A methionine at the very tip of the chain, just past a helix rich in acids and aromatics, marks this site on the target, an ArnR1-like winged helix-turn-helix domain-containing protein from the Asgard group. The binder is an antibody Fv.

Target: MLEKEKVIIDVLDIFVSARRGLAFSDIMFQLNDIYQSRGAMMEKSLLEDIMNDLTMQGHLNKFKVGTVDTWKITEEGEDYFYSM

Starting design: VH: EVQLQESGPSLVKPSQTLSLTCSVTGDSVTIHAWSWIRKFPGNKLEYMGYINSFGSTNYHPSLKSRISITRDTSKNQYYLQLNSVTTEDTATYYCAREIYKYWGQGTSVTVSS VL: DIVLTQSPATLSVTPGDSVSLSCRASQSVERLLHWYQQKSHESPRLLIKYANRLESGIPSRFSGSGSGTDFTLSINSVETEDFGMYFCQQFYNRRSTFGGGTKLEIK

Computed backbone of the complex, before any changes:
């Protein structure tokens, strides 16, 4: 079972490491890569909830690249990651 | 604007529990990490610990047996309890959002019989 | 615990001088180090975050450099408002500690 807090840490780590815009599929791919090696599956609805929460909290900035929803870490999101 | 304000007693007797409140306005205690820091006479700063957005706590190892940080999300407050105080706990206590960004004004606490 | 050693303990300067304050960590903290100013009877004021990022609203005469174990806060042309205490803080592995501080005082 994936705990929401631990998934949020991994999501933020991916964004802080990348330091660029990432689409939902990019995050999903990287999380599945991590969790498959641990015998777990990342659920799409859980990731959607996490991405929405982080955006509403100001930790991610959501924007469009063409028609594709894209997210990037904010300065507050980086601060949040290092305080978790 | 985010503002933090410490409140509590200015004088506590040795062996008692120090209890402080941080009142937060302009932000929610459910979103960030919220810290307690203290400054001793002689200008030494000590990071005491924090509570994160999920209610999980992290304490400095030297305080781990005596410290408790909690929150009340309905009041938008978080709290410090420090048990079994001695005169060495005399300090100015600060609450802060995320360990470097927003600080309260500080509250001076003297531990004396 | 990661020990941060700040030097010098006291630095006496005339306004207009340029100065550098040192913070050395007992082990690598990467770039996870902040610099603060604290004047008498005031709360700490964040100057530099993540070793070299100037905080919004802080004068550009302040700058930070370093990574790993050796860090420097530089003040180009000290102004009278800059006198006070300066602290570094590390937060590597979420076990934050502060340096002992440097007092910047008027000569």
């Amino acid at each position: 079972m994936l705990e929401k807090e631990k998934v949020i840490i991994d999501v933020l780590d991916i964004f802080v490491s990348a330091r660029r815009g990432l689409a939902f599929s990019d995050i999903m791919f990287q999380l599945n890569d991590i969790y498959q090696s641990r015998g777990a599956m990342m659920e799409k609805s859980l990731l959607e909830d996490i991405m929405n929460d982080l955006t509403m909290q100001g930790h991610l900035n959501k924007f469009k690249v063409g028609t594709v929803d894209t997210w990037k870490i904010t300065e507050e999101g980086e601060d949040y990651f290092y305080s978790m | 604007e985010v503002q933090l304000q410490e409140s509590g007693p200015s004088l506590v007797k040795p062996s008692q529990t120090l209890s402080l409140t941080c009142s937060v306005t302009g932000d929610s205690v459910t979103i960030h990490a919220w810290s307690w820091i203290r400054k001793f006479p002689g200008n030494k700063l000590e990071y005491m610990g924090y509570i994160n957005s999920f209610g999980s706590t992290n304490y400095h190892p030297s305080l781990k047996s005596r410290i408790s940080i909690t929150r009340d999300t309905s009041k938008n407050q978080y709290y410090l309890q420090l048990n079994s105080v001695t005169t060495e706990d005399t300090a100015t206590y600060y609450c802060a959002r995320e360990i470097y960004k927003y600080w309260g004004q500080g509250t001076s606490v003297t531990v004396s019989s | 615990d990661i020990v941060l050693t700040q030097s010098p303990a006291t630095l006496s300067v005339t306004p207009g001088d340029s100065v550098s304050l040192s913070c050395r960590a007992s082990q690598s903290v990467e770039r996870l180090l902040h610099w603060y100013q604290q004047k008498s009877h005031e709360s700490p004021r964040l100057l530099i975050k993540y070793a070299n990022r100037l905080e919004s609203g802080i004068p550009s005469r302040f700058s930070g450099s370093g990574s790993g174990t050796d860090f420097t806060l530089s003040i180009n042309s000290v102004e009278t408002e800059d006198f006070g205490m300066y602290f570094c803080q590390q937060f590597y592995n979420r076990r934050s500690t502060f340096g002992g501080g440097t007092k910047l005082e008027i000569k």

All structures and outcomes here are computed rather than measured, so real binding may differ. Numbering is sequential along each chain, not by an antibody scheme. Binder residues carry VH or VL, and residues without a chain label are the target's. Each candidate is made from the template, meaning the best design so far.

As a result of VL E55L+R94Y, much of the predicted affinity is lost. In the template, VL Glu55 sits near the like charge of Glu75, and VL Arg94 rests against Met84. The candidate cannot be placed reliably, so neither substitution can be singled out.

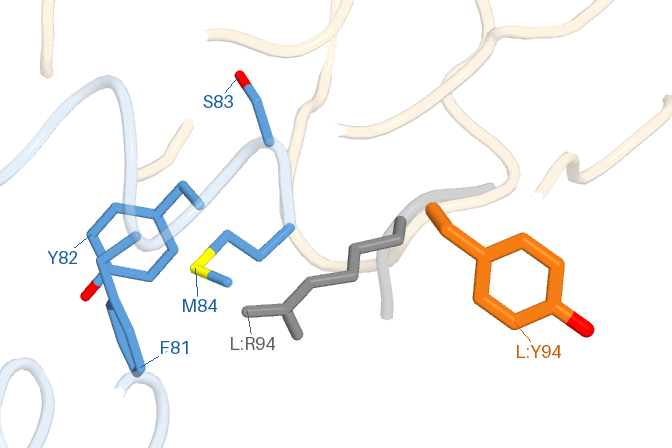
VL R94Y laid onto the template's pose near Phe81 to Met84, with the old side chain gray, the new one orange and target residues blue. In every panel, a dashed line is a polar contact in that particular model; some don't hold up in repeat predictions, and the text doesn't count them.

With VH I31Y, the binder is expected to hold the target about as before. The tyrosine keeps the isoleucine's contact with Gln57 and adds a backbone hydrogen bond to His59. That gain may be offset as VH Ala33 leaves Ser83 and VH Phe54 leaves Glu5 and Met84. The template stays.

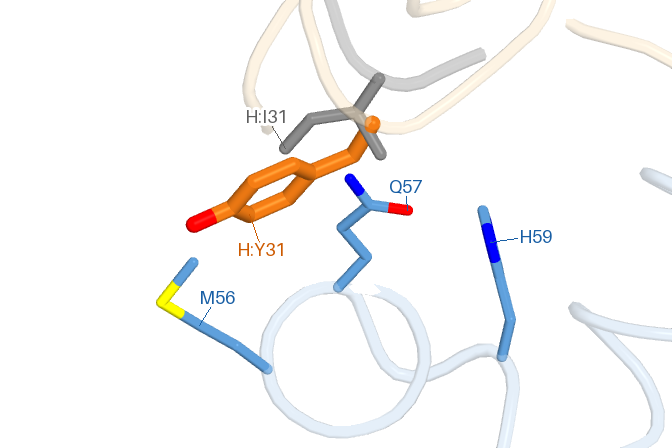
VH I31Y beside Met56, Gln57 and His59.

The VH S53Y complex is modelled as less tight than the template's. The serine lies against Tyr80 and hydrogen bonds to it. A large ring probably does not fit such close quarters, though the candidate gives no dependable pose to confirm that.

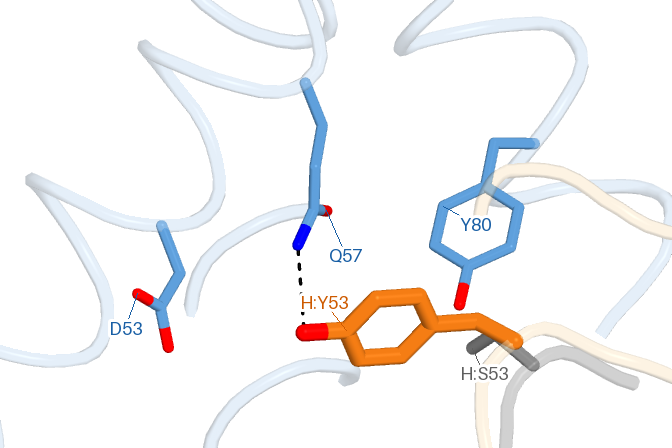
VH S53Y with Asp53, Gln57 and Tyr80.

If VH S53N+F54N goes ahead, the template is predicted to remain the far better binder. This pair replaces both the serine on Tyr80 and the phenylalanine covering Glu5, Ile8 and Met84. An amide is plausibly a poor cover for that largely greasy patch, but the new contacts are uncertain.

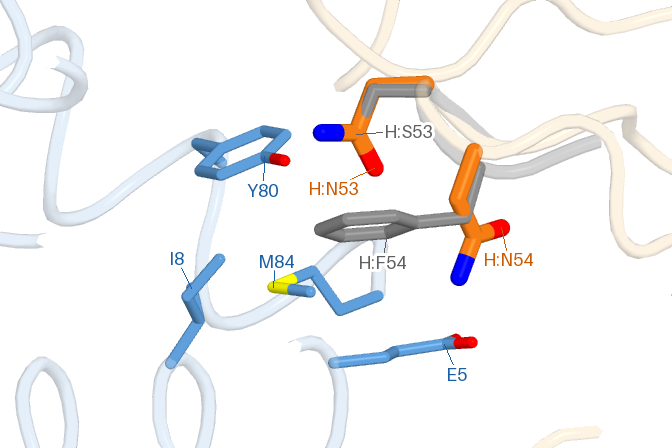
VH S53N+F54N laid onto the template's pose, with Glu5, Ile8, Tyr80 and Met84.

If I had to sum up the prediction for VH N52A + VL Y50H, it'd be much worse. VH Asn52 hydrogen bonds to Glu5, while VL Tyr50 lies across Glu78 and Tyr82 and hydrogen bonds to Asp79. No convincing complex emerges, perhaps because two separate parts of the interface are disturbed together.

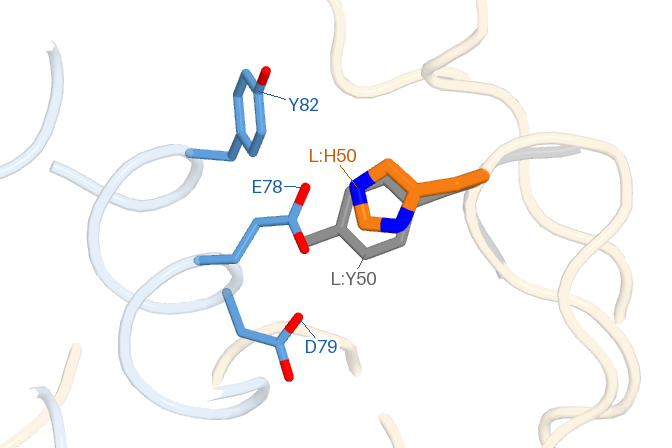
VL Y50H laid onto the template's pose by Glu78, Asp79 and Tyr82.

VL F91Y results in a loss of computed affinity. The phenylalanine presses against Tyr82, and tyrosine adds only a hydroxyl. That group may lack room or a partner, although the pose is too uncertain to tell.

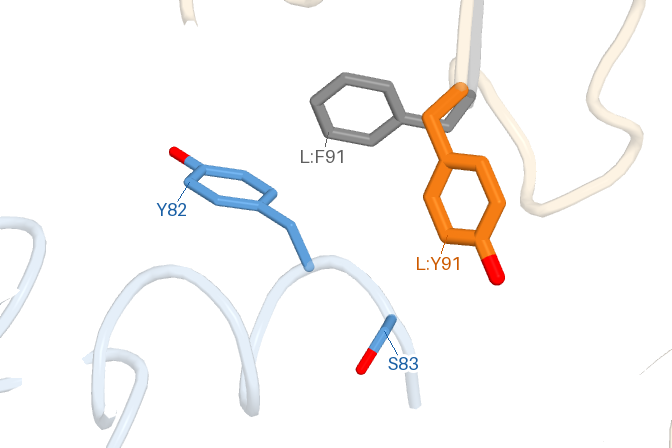
VL F91Y next to Tyr82 and Ser83.

Once VH F54L+E98D is in place, the binder is predicted to grip more tightly. VH Leu54 keeps Glu5 and Ile8 while giving up Met84. VH Glu98 only grazes the target, whereas the shorter aspartate settles against Asp79 and Tyr80. Nearby, VH Ala33 reaches Tyr80, VH Ser53 trades packing against that residue for a backbone hydrogen bond, and VH Ile99 gains a backbone hydrogen bond to Ser83. My reading is that the smaller pair lets the loops seat better. This becomes the template.

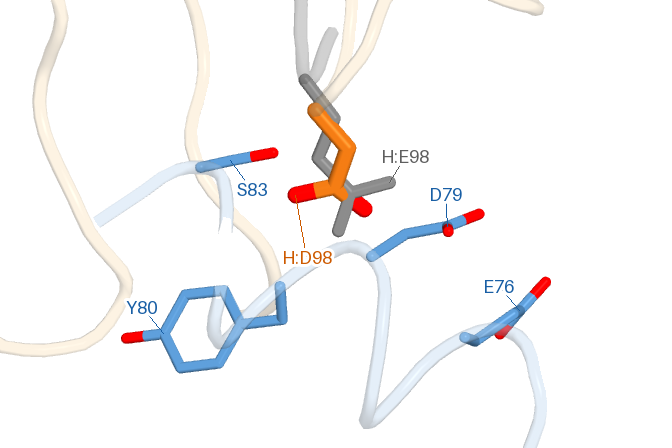
VH E98D among Glu76, Asp79, Tyr80 and Ser83.

The complex with VH H32N+S53A is expected to be far looser than the template's. VH His32 normally leans on Glu76, and alanine lacks the hydroxyl that VH Ser53 offers Tyr80. Either change could matter, and there is no trustworthy pose to separate them.

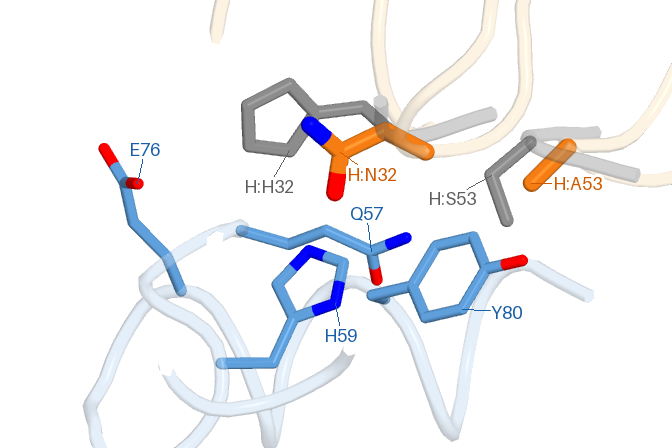
VH H32N+S53A laid onto the template's pose, with Gln57, His59, Glu76 and Tyr80.

If VH Y50F + VL F91N goes ahead, the template is predicted to be outperformed. VH Phe50 still touches Met84 but no longer hydrogen bonds to its backbone. VL Phe91, which by now rests on Ser83, gives way to an asparagine that hydrogen bonds to the Tyr82 backbone. A compact amide seems suited to that exposed main chain, though the gain belongs to the pair. Both substitutions carry forward.

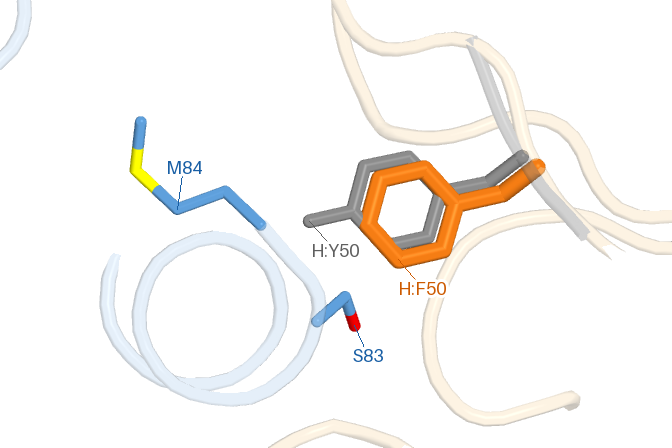
VH Y50F beside Ser83 and Met84.

In a word, the forecast for VH H32N alone is worse. The asparagine finds a hydrogen bond to His59 but gives up the histidine's contact with Glu76. The ring against that acid is apparently worth more than the new bond.

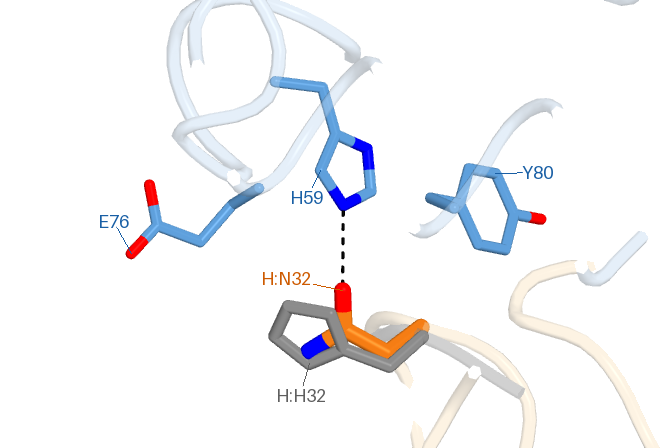
VH H32N with His59, Glu76 and Tyr80.

As a result of VH N52H + VL E55T, modelled affinity drops. VH His52 keeps the hydrogen bond to Glu5 and adds packing against Glu5 and Met84, while VL Thr55 removes the like charge near Glu75 and makes no lasting contact. Both look helpful locally. However, VH Ala33 and VH Asp98 come off Ser83, so the cost may lie in how the neighbouring loops sit.

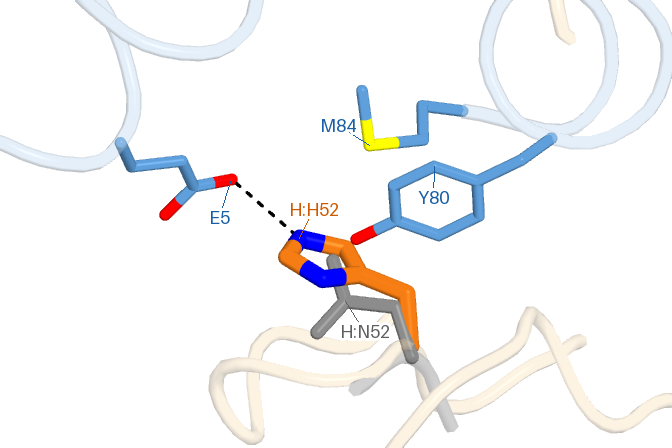
VH N52H near Glu5, Tyr80 and Met84.

With VL N91T, the binder is expected to hold on more loosely. Threonine only brushes Tyr82, and the hydrogen bond to its backbone disappears. Packing against Ser83 also passes from VH Asp98 to VH Ile99. Being small and polar seems insufficient here, and the amide's reach probably matters.

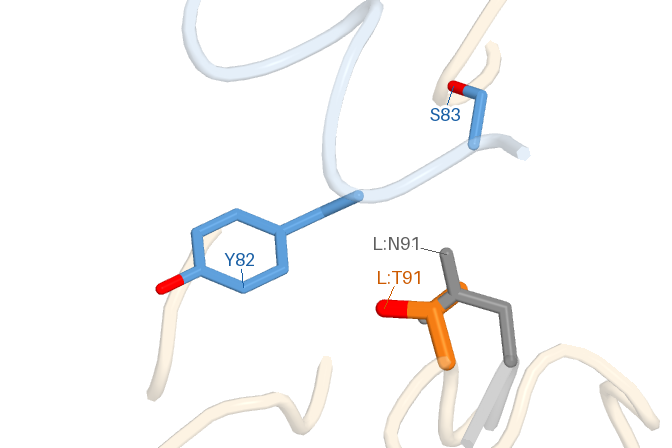
VL N91T beside Tyr82 and Ser83.

The VH N58R complex is computed to be about as tight as the template's. Neither side chain makes a sustained contact with the target, which fits. Elsewhere, VL Arg31 comes near the like charge of Arg19, with no evident net cost. The substitution is not kept.

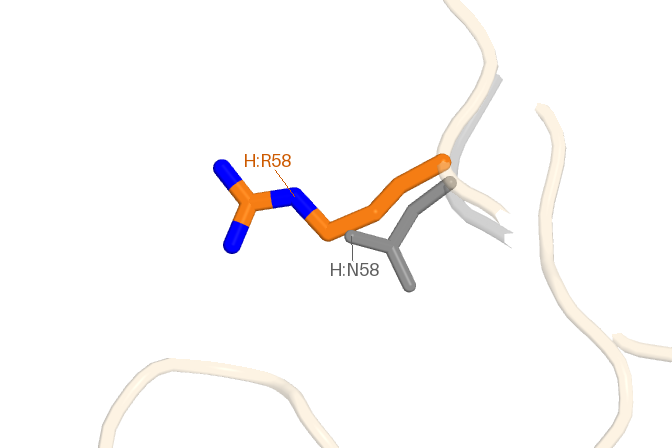
VH N58R, with no target residue near enough to draw.

Should VH I31S+D98N go ahead, the template is predicted to be much the better binder. VH Ser31 keeps Gln57 and adds a backbone hydrogen bond to His59, and VH Thr30 gains one to Gln57. But VH Asn98 holds only Ser83, losing Asp79, and the backbone hydrogen bond from VH Ile99 to Ser83 goes. I suspect the loosening of CDR-H3 outweighs the gains in CDR-H1, though neither substitution is tested alone.

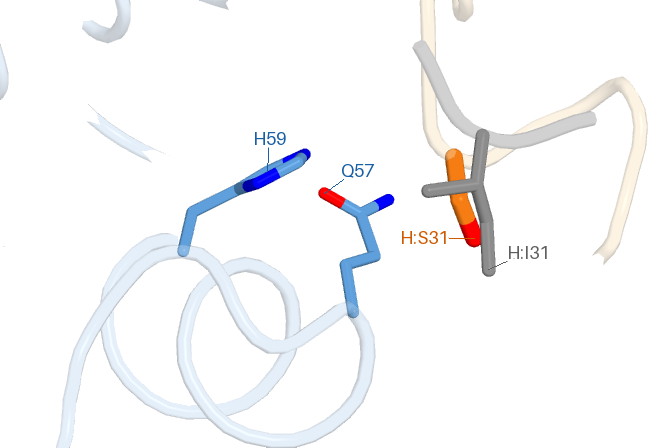
VH I31S by Gln57 and His59.

My summary of the prediction for VH A33G + VL Y50E is far worse. Glycine removes the methyl that meets Ser83. Glutamate replaces the ring serving Glu78, Asp79 and Tyr82, putting a negative charge beside two acids. Repulsion is a reasonable guess, but the candidate has no reliable placement.

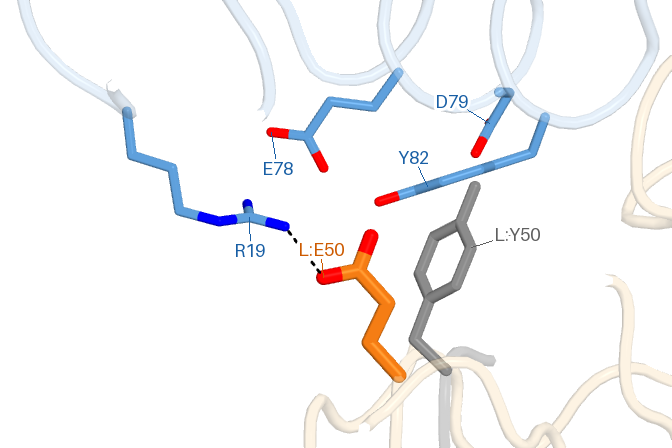
VL Y50E laid onto the template's pose, with Arg19, Glu78, Asp79 and Tyr82.

As a result of VH F50L, predicted affinity is gained. The phenylalanine sits against Met84, whereas leucine only skims it and Ser83. Meanwhile VH Asn52 comes to rest on Tyr80, and VH Asp98 leaves Ser83. The leucine's own contacts don't explain the gain, but less bulk may let CDR-H2 settle around Tyr80. This becomes the template.

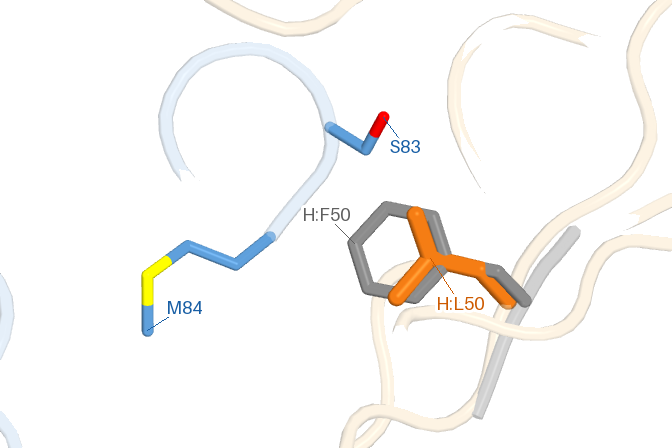
VH F50L next to Ser83 and Met84.

Once VH N52E + VL R94W is introduced, the binder is expected to bind far more loosely. VH Asn52 hydrogen bonds to Glu5 and touches Tyr80, so a glutamate there would face another acid. VL Arg94 hydrogen bonds to the Phe81 backbone and lies along Ser83 and Met84, which a rigid indole may be unable to copy. Without a credible pose, both explanations are inferences.

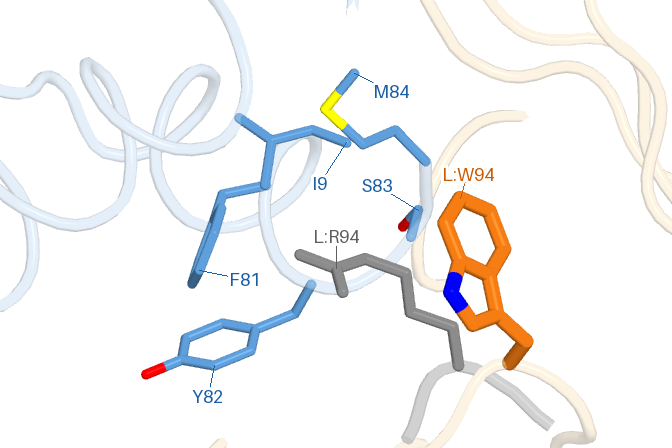
VL R94W laid onto the template's pose, with Ile9 and Phe81 to Met84.

The best design overall is VH Y50L+F54L+E98D + VL F91N. It is predicted to bind far better than the start, and its interface is modelled with confidence.

Final design: VH: EVQLQESGPSLVKPSQTLSLTCSVTGDSVTIHAWSWIRKFPGNKLEYMGLINSLGSTNYHPSLKSRISITRDTSKNQYYLQLNSVTTEDTATYYCARDIYKYWGQGTSVTVSS VL: DIVLTQSPATLSVTPGDSVSLSCRASQSVERLLHWYQQKSHESPRLLIKYANRLESGIPSRFSGSGSGTDFTLSINSVETEDFGMYFCQQNYNRRSTFGGGTKLEIK

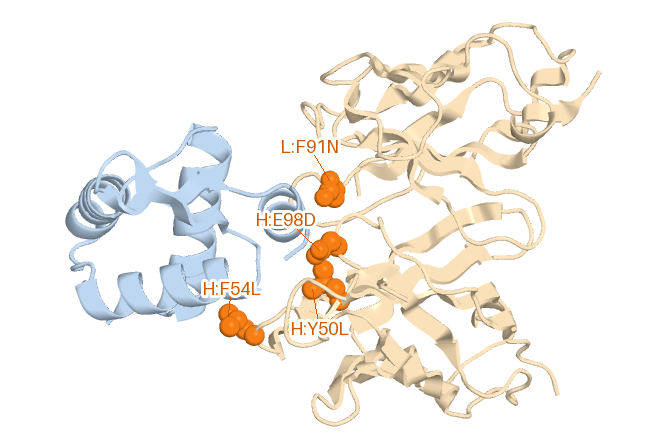
The whole final complex, with the target pale blue, the binder pale orange and side chains that differ from the start as orange spheres.

For this target, the predictions favor a close fit along the stretch from Glu75 to Met84. Around Tyr80, that means compact side chains: VH Ala33, VH Ser53 and VH Asn52, the last joining VH Ser56 in hydrogen bonding to Glu5. Leucine is preferred to an aromatic at VH 50. VH Leu54, against Glu5 and Ile8, is favored together with VH Asp98, a pairing that brings a backbone hydrogen bond between VH Ile99 and Ser83.

The target's main chain at Phe81 and Tyr82 is best served by side chains that can reach it with a hydrogen bond, here VL Arg94 and VL Asn91. The acidic face takes rings and positive charges: VL Tyr50 across Glu78, Asp79 and Tyr82, VH His32 and VH Arg97 at Glu76, VL Lys49 at Glu75 and Asp79, and VL Arg31 and VL Arg53 at Glu78.

The predictions argue against a large ring at VH 53, tyrosine or threonine at VL 91, and trading contacts on the terminal helix for a hydrogen bond to His59. On the weaker evidence of paired substitutions, they also disfavor aromatics at VL 94 and new acids at VH 52 or VL 50.